The target is the Lj965 prophage protein from Lactobacillaceae: MRKEDKLRKKQAKIEIRYLLIEYKKAMQRAWHTRSDQDLGRVAIMEIVLPFKLRLAEIQLNAVATAYKKTIHFDFGDLKKEYGGV

The starting binder is an antibody Fv: VH: QVQLQQSGPRLVRPSQTLSLTCAISGDSISSSLVLWSWIRQSPSRGLEWLGRTAVRFEGFNDYAVSVKSRITVNPDTSRNQFTLQLNSVTPEDTALYYCARAKVSVGPSFRFYIDYWGQGTLVTVSS VL: QSALTQPASVSGSPGQSITISCTGTSSDVGNLDGVNWYQQHPDKAPKVLLYEVSKRPSGVSSRFSGSKSGNTASLTISGLQAEDQADYHCSSEAPKSPYVFGGGTKLTVL

Predicted starting complex, target first:
């Protein structure tokens, strides 16, 4: 694997982890406050997150195709794990 | 090239409903990763963000607290446009009204920024 | 009162650098990680210069740069040109509001 591809893979994973942590924080806040603003923020994240995950899949699958692997993120599973309070 | 074209009456009487339309060309109102927005501008208050909507959020609207009780923003997918309705207007609602598209930021972010603005519609609220 | 405070006006001569500040006045705007900057010429709609403090969209000159420190974000215009004479607006998420603009800054090029 090229050094550039290894860096792209590492960066994509870091970005996904950051997004999921921010989603969990927002879900925990909305669970606690029940405010319209916090629920609205979560609603926005739930639309944005699948597309950010798909971008990461494309980057990772470009590298994984070089290794003959396919990577998929299941947003339904991630939502359950990170959406729990 | 994305263009936002505004239409609607320029004079509205107090206590009536201000209604404006924003027609979208070069993009779809159903585009993912965008929010469709209304902003107004006056000499006394500057730019005020009013609210936003997205077709992919069923029933989601996000409104400024200052107008939340009086505002509705509605998408119209069949006409590729969205509307602003502001109820019970007063002369303080006199302003230059803009529609806008907000696009999600690049990178690991859930934030949006406005990347296209309509031409503006000056609405006067007066007897 | 706006949750973001900008100077009403700034001025500079061609070729100089100038800085426009945007200061958060409440905890609701946080540390300004999401500050955007818009340029508005007279009788025109605003256009985006920067988003998320320092990110520059395609087509925006590298003479425009952004930074933040504490509760203050800054727009810096280097190599000031006559066409930079305009109004400049900052904006931020403010979850209770939920989105706000600063009062705007008029830049005069001398």
């Amino acid at each position: 694997m090229r050094k550039e591809d290894k860096l792209r893979k590492k960066q994509a994973k870091i970005e996904i982890r950051y997004l999921l942590i921010e989603y969990k924080k927002a879900m925990q806040r909305a669970w606690h406050t029940r405010s319209d603003q916090d629920l609205g923020r979560v609603a926005i994240m739930e639309i944005v997150l699948p597309f950010k995950l798909r971008l990461a899949e494309i980057q990772l699958n470009a590298v994984a195709t070089a290794y003959k692997k396919t990577i998929h993120f299941d947003f339904g599973d991630l939502k359950k794990e990170y959406g729990g309070v | 090239q994305v263009q936002l074209q505004q239409s609607g009456p320029r004079l509205v009487r107090p206590s009536q409903t201000l209604s404006l339309t924003c027609a979208i060309s070069g993009d779809s109102i159903s585009s993912s990763l965008v929010l469709w927005s209304w902003i107004r501008q006056s000499p006394s208050r500057g730019l005020e963000w009013l609210g936003r909507t997205a077709v992919r959020f069923e029933g989601f609207n996000d409104y400024a607290v200052s107008v939340k009780s009086r505002i509705t923003v509605n998408p119209d997918t069949s006409r590729n446009q969205f509307t602003l309705q502001l109820n019970s207007v007063t002369p303080e609602d006199t302003a230059l009204y803009y529609c806008a598209r907000a696009k999600v930021s690049v990178g690991p972010s859930f934030r949006f920024y406005i990347d296209y603005w309509g031409q503006g519609t000056l609405v006067t609220v007066s007897s | 009162q706006s949750a973001l405070t900008q100077p009403a006006s700034v001025s500079g001569s061609p070729g100089q650098s100038i800085t426009i500040s945007c200061t958060g006045t409440s905890s609701d705007v946080g540390n300004l990680d999401g500050v955007n900057w818009y340029q508005q010429h007279p009788d025109k709609a605003p256009k985006v210069l920067l988003y998320e403090v320092s990110k520059r969209p395609s087509g925006v000159s590298s003479r425009f740069s952004g930074s933040k420190s504490g509760n203050t974000a800054s727009l810096t215009i280097s190599g000031l040109q006559a066409e930079d004479q305009a109004d400049y607006h900052c904006s931020s998420e403010a979850p209770k509001s939920p989105y706000v603009f600063g009062g705007g800054t008029k830049l005069t090029v001398l």

The site is helical. Target L19, A43, I44, M45, I47, V48, L49 and F51 offer a hydrophobic surface, while E15, E22, D36, Q37, R41 and K52 supply charged and polar groups. The starting binder covers the hydrophobic part with its heavy-chain loops, CDR-H1, H2 and H3. It also forms salt bridges from heavy K68 to target D36 and from light E93 to target R41.

Binder residues are labelled heavy or light and numbered sequentially along each chain, not by an antibody scheme. All structures and binding effects here are computed rather than measured. Each round mutates the running best, which at first is the starting binder.

Round 1 combines heavy S30T and heavy G107S. Heavy S30, in CDR-H1, has no lasting contact with the target, while heavy G107, in CDR-H3, makes a backbone hydrogen bond to target K52. The predicted affinity of this variant, set against the running best, comes out far behind. No reliable bound structure emerges. The loop may need the backbone freedom of glycine, but this round cannot separate the two mutations.

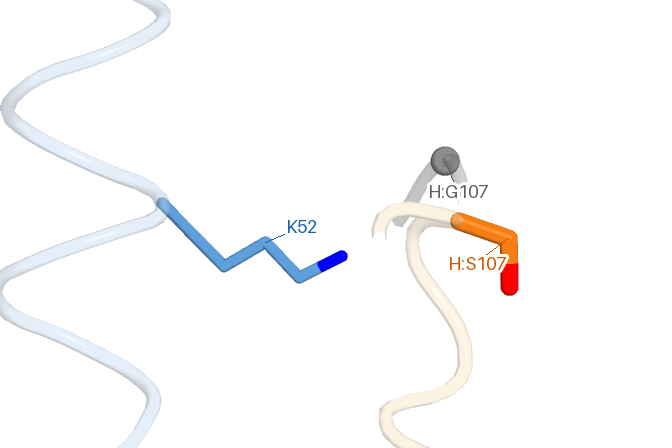
Heavy G107S near target K52, overlaid on the earlier pose, with the old residue gray, the new one orange and target residues blue. The close-ups each come from a single predicted structure, whose polar contacts are dashed; the discussion ignores those that don't recur across predictions.

Round 2 is heavy F57L, in CDR-H2, where the phenylalanine rests against target I44 and I47. What this mutation produces is much tighter predicted binding, and the variant becomes the running best. The leucine keeps those contacts and adds target A43, while heavy L35 now meets target I44. A smaller hydrophobic side chain probably lets the neighboring loops settle closer to the helix.

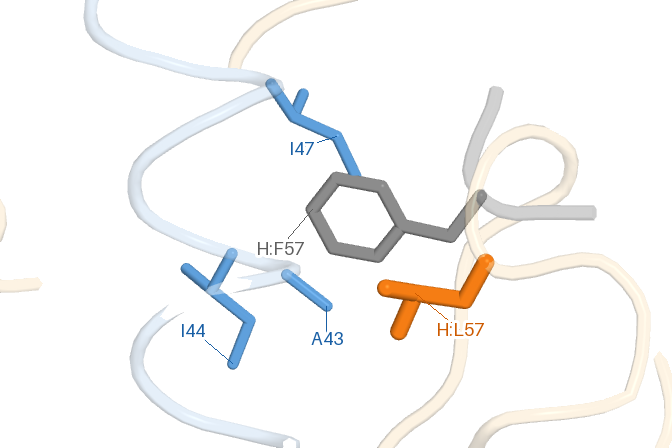
Heavy F57L with target A43, I44 and I47.

Round 3 is heavy R111L, at a CDR-H3 arginine that makes no consistent contact with the target. With this mutation, the binder is predicted to grip the target less well. The leucine makes no consistent contact either, and backbone hydrogen bonds appear from heavy S109 to target K52 and from light A94 to target R41. These contacts do not explain the loss.

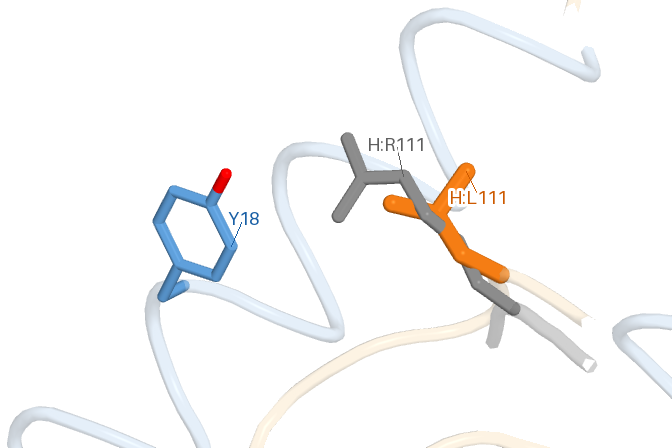
Heavy R111L shown with target Y18.

Round 4 is heavy F112L, replacing a CDR-H3 ring that lies against target I44 and V48. Predicted affinity is severely compromised. The leucine holds neither contact, and the binder shifts on the target. This position likely needs the reach and broad face of phenylalanine. Notice that the same substitution helps at heavy 57: its value depends on the space to be filled.

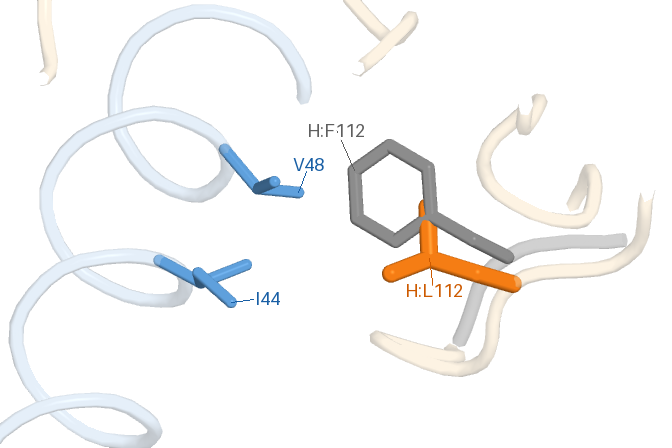
Heavy F112L with target I44 and V48.

Round 5 is heavy L35F, at the CDR-H1 leucine that now contacts target I44. The variant is expected to bind far less tightly than the running best. The phenylalanine meets target L39 instead, and the binder moves, losing the salt bridge from heavy K68 to target D36 and the contact of heavy F110 with target E22. The ring seems too bulky for the space beside target I44.

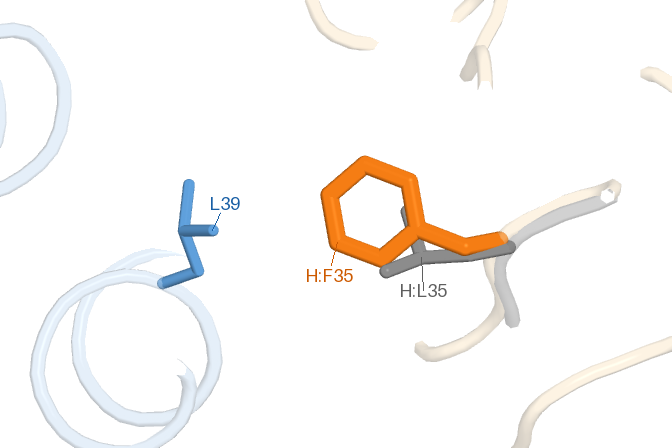
Heavy L35F with target L39, the old binder overlaid on the new pose.

Round 6 pairs heavy V106I with heavy P108L in CDR-H3. The valine only grazes target K52, whereas the proline sits against target E15 and L19. Set against the running best, the variant's computed affinity falls far short. The isoleucine still grazes target K52, and the leucine keeps target E15 but trades L19 for Y18. Heavy S109 gains a backbone hydrogen bond to target K52, while heavy S32 loses target F51. Removing proline may loosen the loop, though either mutation could contribute.

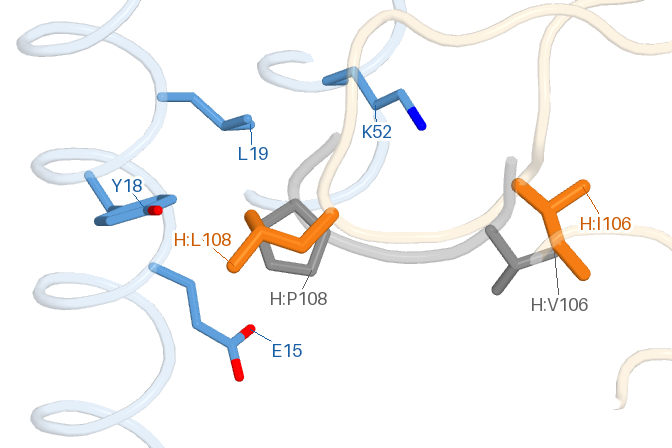
Heavy V106I and heavy P108L with target E15, Y18, L19 and K52.

Round 7 is heavy P108Y, changing only the proline that contacts target E15 and L19. The predicted result is much weaker binding. Tyrosine keeps those partners and reaches target I16 and A56, and heavy S109 again bonds to target K52. However, heavy K68 loses its salt bridge to target D36, and heavy F110 loses target E22. The larger residue appears to buy local contacts at the expense of the overall fit.

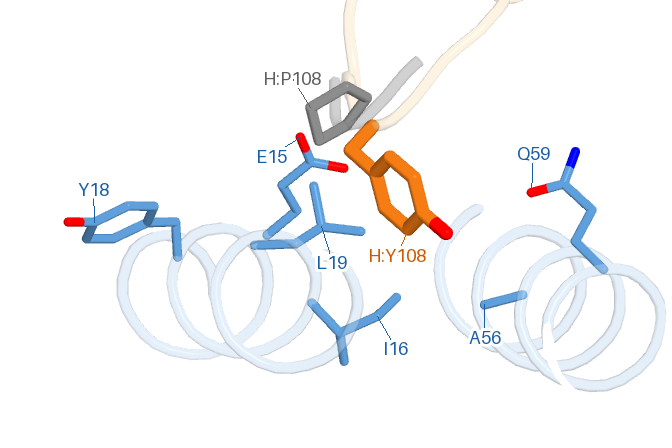
Heavy P108Y among target E15, I16, Y18, L19, A56 and Q59.

Round 8 is heavy P108G, which removes the ring beside target E15 and L19 altogether. With glycine here, the modelled binder grips the target far worse. The glycine finds no stable contact, and the antibody binds in a different orientation. Since larger and smaller replacements both fare badly, the likely requirement is proline itself, whose ring restrains the backbone while offering a compact nonpolar surface.

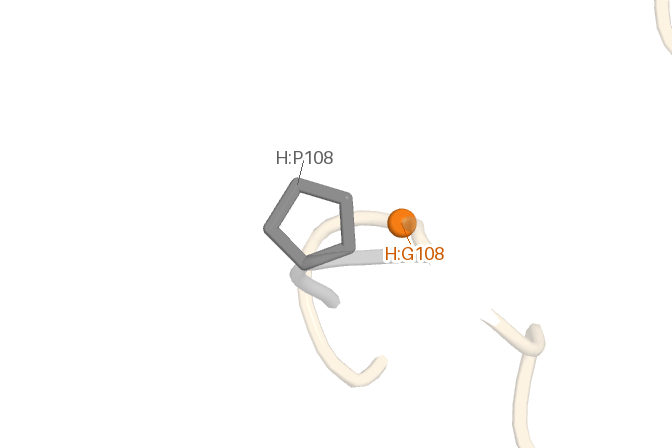
Heavy P108G, with the old binder overlaid on the new pose.

Round 9 combines heavy L33R and heavy S109H. The CDR-H1 leucine leans on target F51, and the CDR-H3 serine lightly brushes target L19, V48 and K52. Computed affinity is badly compromised. The complex is too uncertain for new contacts to be read. A charge beside target F51 and extra bulk within CDR-H3 are both plausible causes.

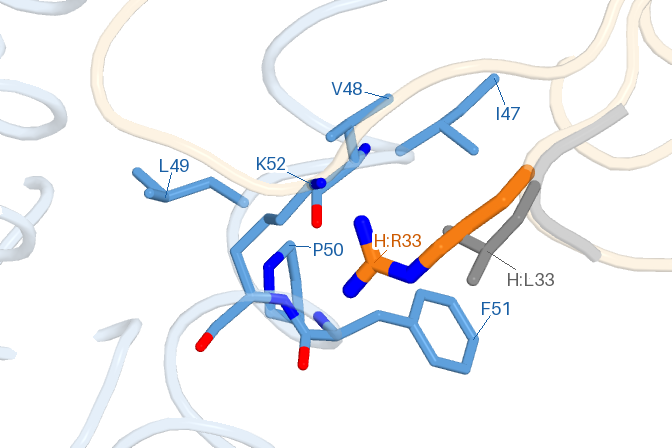
Heavy L33R overlaid on the earlier pose, with target residues I47 through K52.

Round 10 is heavy G107A, at the glycine whose backbone bonds to target K52. This variant is predicted to bind much less tightly than the running best. It cannot be placed on the target with confidence, although the only addition is a methyl group. The position probably has no room for a side chain, or needs backbone angles that favor glycine. Either reading would also fit round 1.

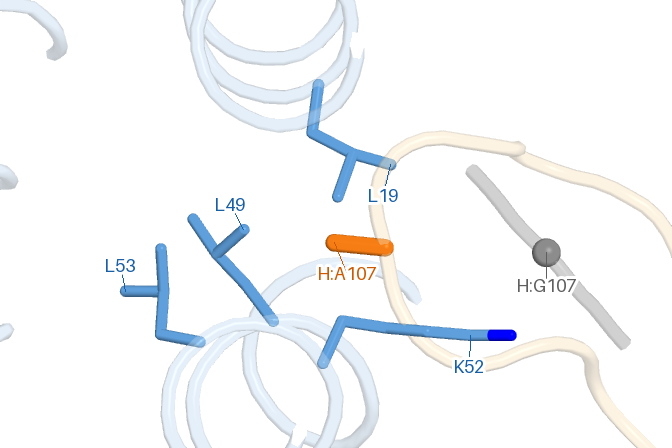
Heavy G107A overlaid on the earlier pose, with target L19, L49, K52 and L53.

Round 11 joins heavy L35F and heavy S109H. The leucine contacts target I44, and the serine skims target L19, V48 and K52. The pair's predicted affinity comes out far behind that of the running best, with no dependable binding geometry. Heavy L35F is already damaging alone in round 5, so we learn little about the histidine.

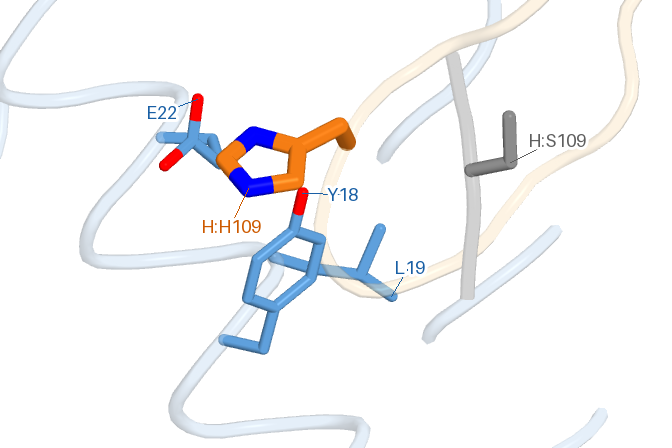
Heavy S109H overlaid on the earlier pose, with target Y18, L19 and E22.

Round 12 brings heavy F110P and heavy F112R into CDR-H3. Heavy F110 nestles among target L19, E22, M45, V48 and L49, and heavy F112 covers target I44 and V48. What these mutations produce is far weaker computed binding. No trustworthy pose remains to inspect. Together they strip aromatic surface from the hydrophobic patch, constrain the backbone and add a charge, any of which could be costly.

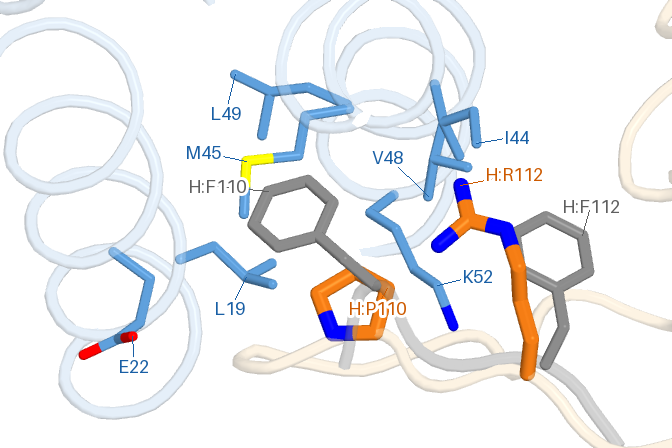
Heavy F110P and heavy F112R overlaid on the earlier pose, with target L19, E22, I44, M45, V48, L49 and K52.

Round 13 combines heavy S32G and heavy V104L. The CDR-H1 serine touches target F51, and the CDR-H3 valine touches target V48. With both mutations, the binder is predicted to grip the target better, and it becomes the running best, still carrying heavy F57L. The glycine gives up its contact, but the leucine spans target V48, F51 and K52, and light P95 gains a backbone hydrogen bond to target R41. The longer side chain may fill space that the serine vacates, though the gain can only be credited to the pair.

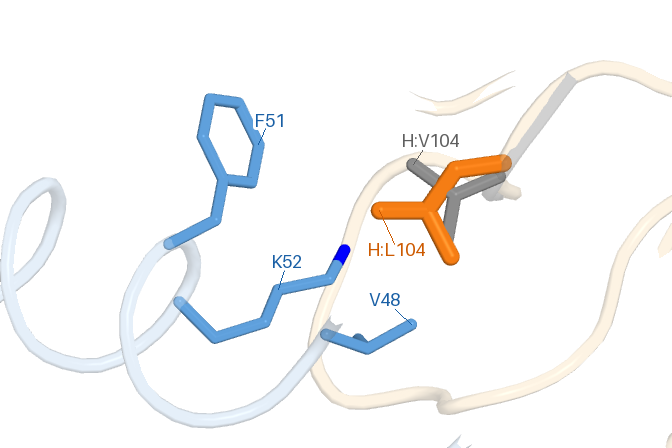
Heavy V104L with target V48, F51 and K52.

Round 14 is heavy P108D, again at the proline against target E15 and L19. Modelled affinity is heavily compromised. The aspartate makes no lasting contact, heavy F110 loses target E22, and light P95 loses its bond to target R41. Repulsion from target E15 may add to the cost, but loss of proline's shape is the explanation that fits all the replacements here.

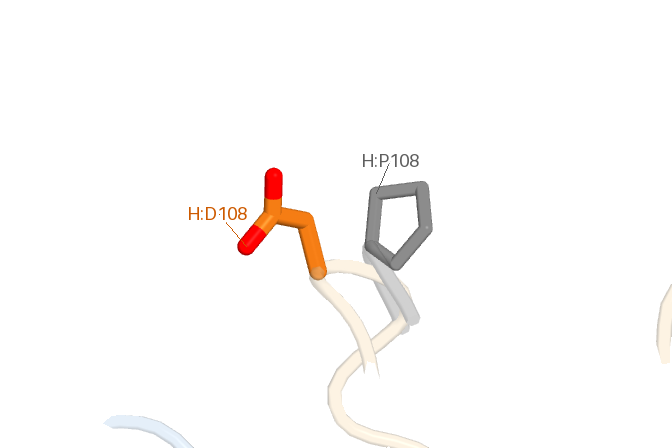
Heavy P108D, with the old binder superimposed on the new pose.

Round 15 pairs heavy G107N with heavy S109T. The glycine bonds through its backbone to target K52, and the serine lies just within reach of target L19, V48 and K52. The variant is expected to bind far less tightly than the running best. Its placement on the target is unresolved. Given round 10, losing the glycine could be enough, and the effect of threonine remains unknown.

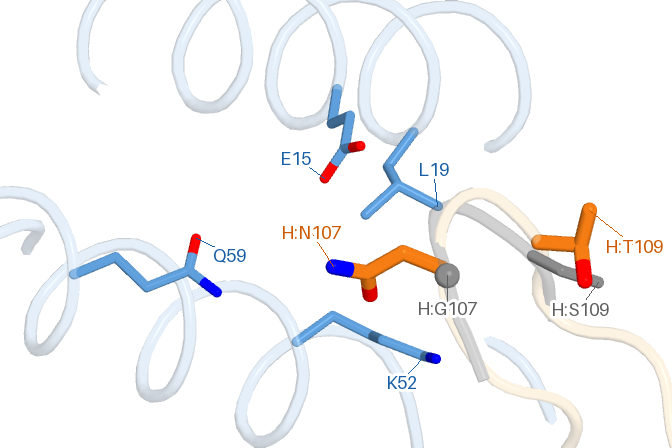
Heavy G107N and heavy S109T overlaid on the earlier pose, with target E15, L19, K52 and Q59.

Round 16 is light K96S, in CDR-L3. This lysine has a backbone hydrogen bond to target Q37 in the starting binder, but only a glancing contact in the running best. The variant's predicted affinity comes out about even, so the running best stays unchanged. Serine brushes target Q37 just as lightly, and heavy Y63 gains a backbone hydrogen bond to that residue. The lysine side chain apparently contributes little.

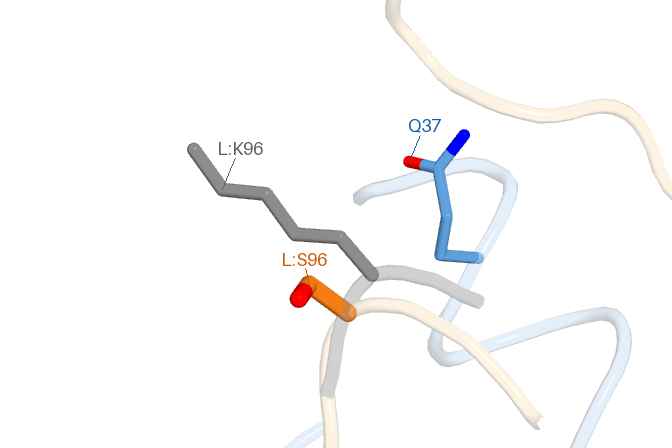
Light K96S with target Q37.

Round 17 is heavy L104E, at the leucine spanning target V48, F51 and K52. The mutation produces weaker predicted binding. Glutamate retains only target F51, and light P95 loses its bond to target R41. One might expect a salt bridge with target K52, but none appears. The position seems better served by nonpolar packing, which the long hydrocarbon stem of a lysine can also accept.

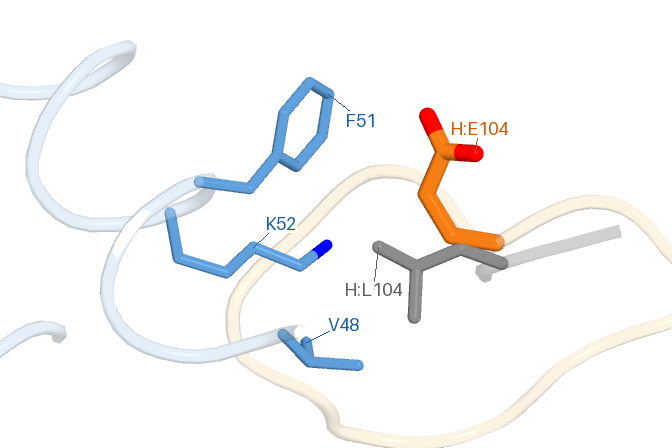
Heavy L104E with target V48, F51 and K52.

Round 18 combines heavy R52I, in CDR-H2, with light K96Y. The arginine makes marginal contact with target I44, as the lysine does with target Q37. With these mutations, the modelled binder grips the target far worse. There is no reliable structure to explain why. Since light 96 accepts serine, the cause may be the bulk of tyrosine or a structural role for heavy R52.

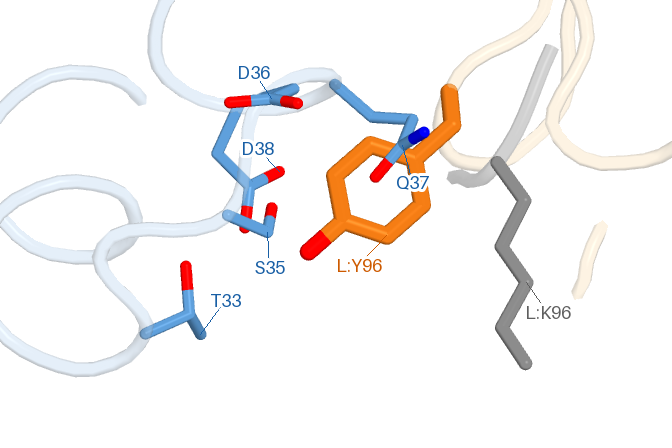
Light K96Y overlaid on the earlier pose, with target T33, S35, D36, Q37 and D38.

The best design overall is the round 13 variant, which carries heavy S32G, F57L and V104L. It is predicted to bind far better than the starting binder, and its interface is modelled with confidence.

Its sequence is: VH: QVQLQQSGPRLVRPSQTLSLTCAISGDSISSGLVLWSWIRQSPSRGLEWLGRTAVRLEGFNDYAVSVKSRITVNPDTSRNQFTLQLNSVTPEDTALYYCARAKLSVGPSFRFYIDYWGQGTLVTVSS VL: QSALTQPASVSGSPGQSITISCTGTSSDVGNLDGVNWYQQHPDKAPKVLLYEVSKRPSGVSSRFSGSKSGNTASLTISGLQAEDQADYHCSSEAPKSPYVFGGGTKLTVL

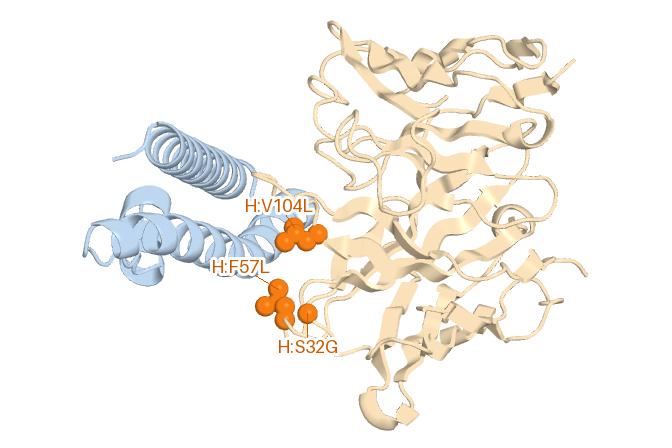
The whole final complex, with the target pale blue, the binder pale orange and the side chains that differ from the start as orange spheres.

What the predictions favor for this target is a set of hydrophobic side chains closely matched in size to its helical surface. Heavy F110 and F112 lay aromatic rings over the patch around target V48, and leucine is no substitute at heavy 112. Leucine is instead preferred to phenylalanine at heavy 35, beside target I44, and at heavy 57, beside target A43 and I47. It also suits heavy 104, in company with glycine at heavy 32. Heavy L33 on target F51 and heavy F60 on target G40, A43 and I44 extend the cover, although neither they nor heavy F110 are tested singly.

The predictions also favor keeping heavy G107 and P108, which probably shape CDR-H3 so that the backbone at heavy 105 and 107 can bond to target K52. The best design retains the salt bridges from heavy K68 to target D36 and from light E93 to target R41, with backbone bonds from light A94 and P95 to that same arginine. Light 96 can be lysine or serine.

The changes to avoid are any replacement of that glycine or proline, extra bulk at heavy 35 or 57, and charge facing the hydrophobic patch. Residues with little direct contact also deserve care, since replacing heavy R111 with leucine is enough to weaken predicted binding.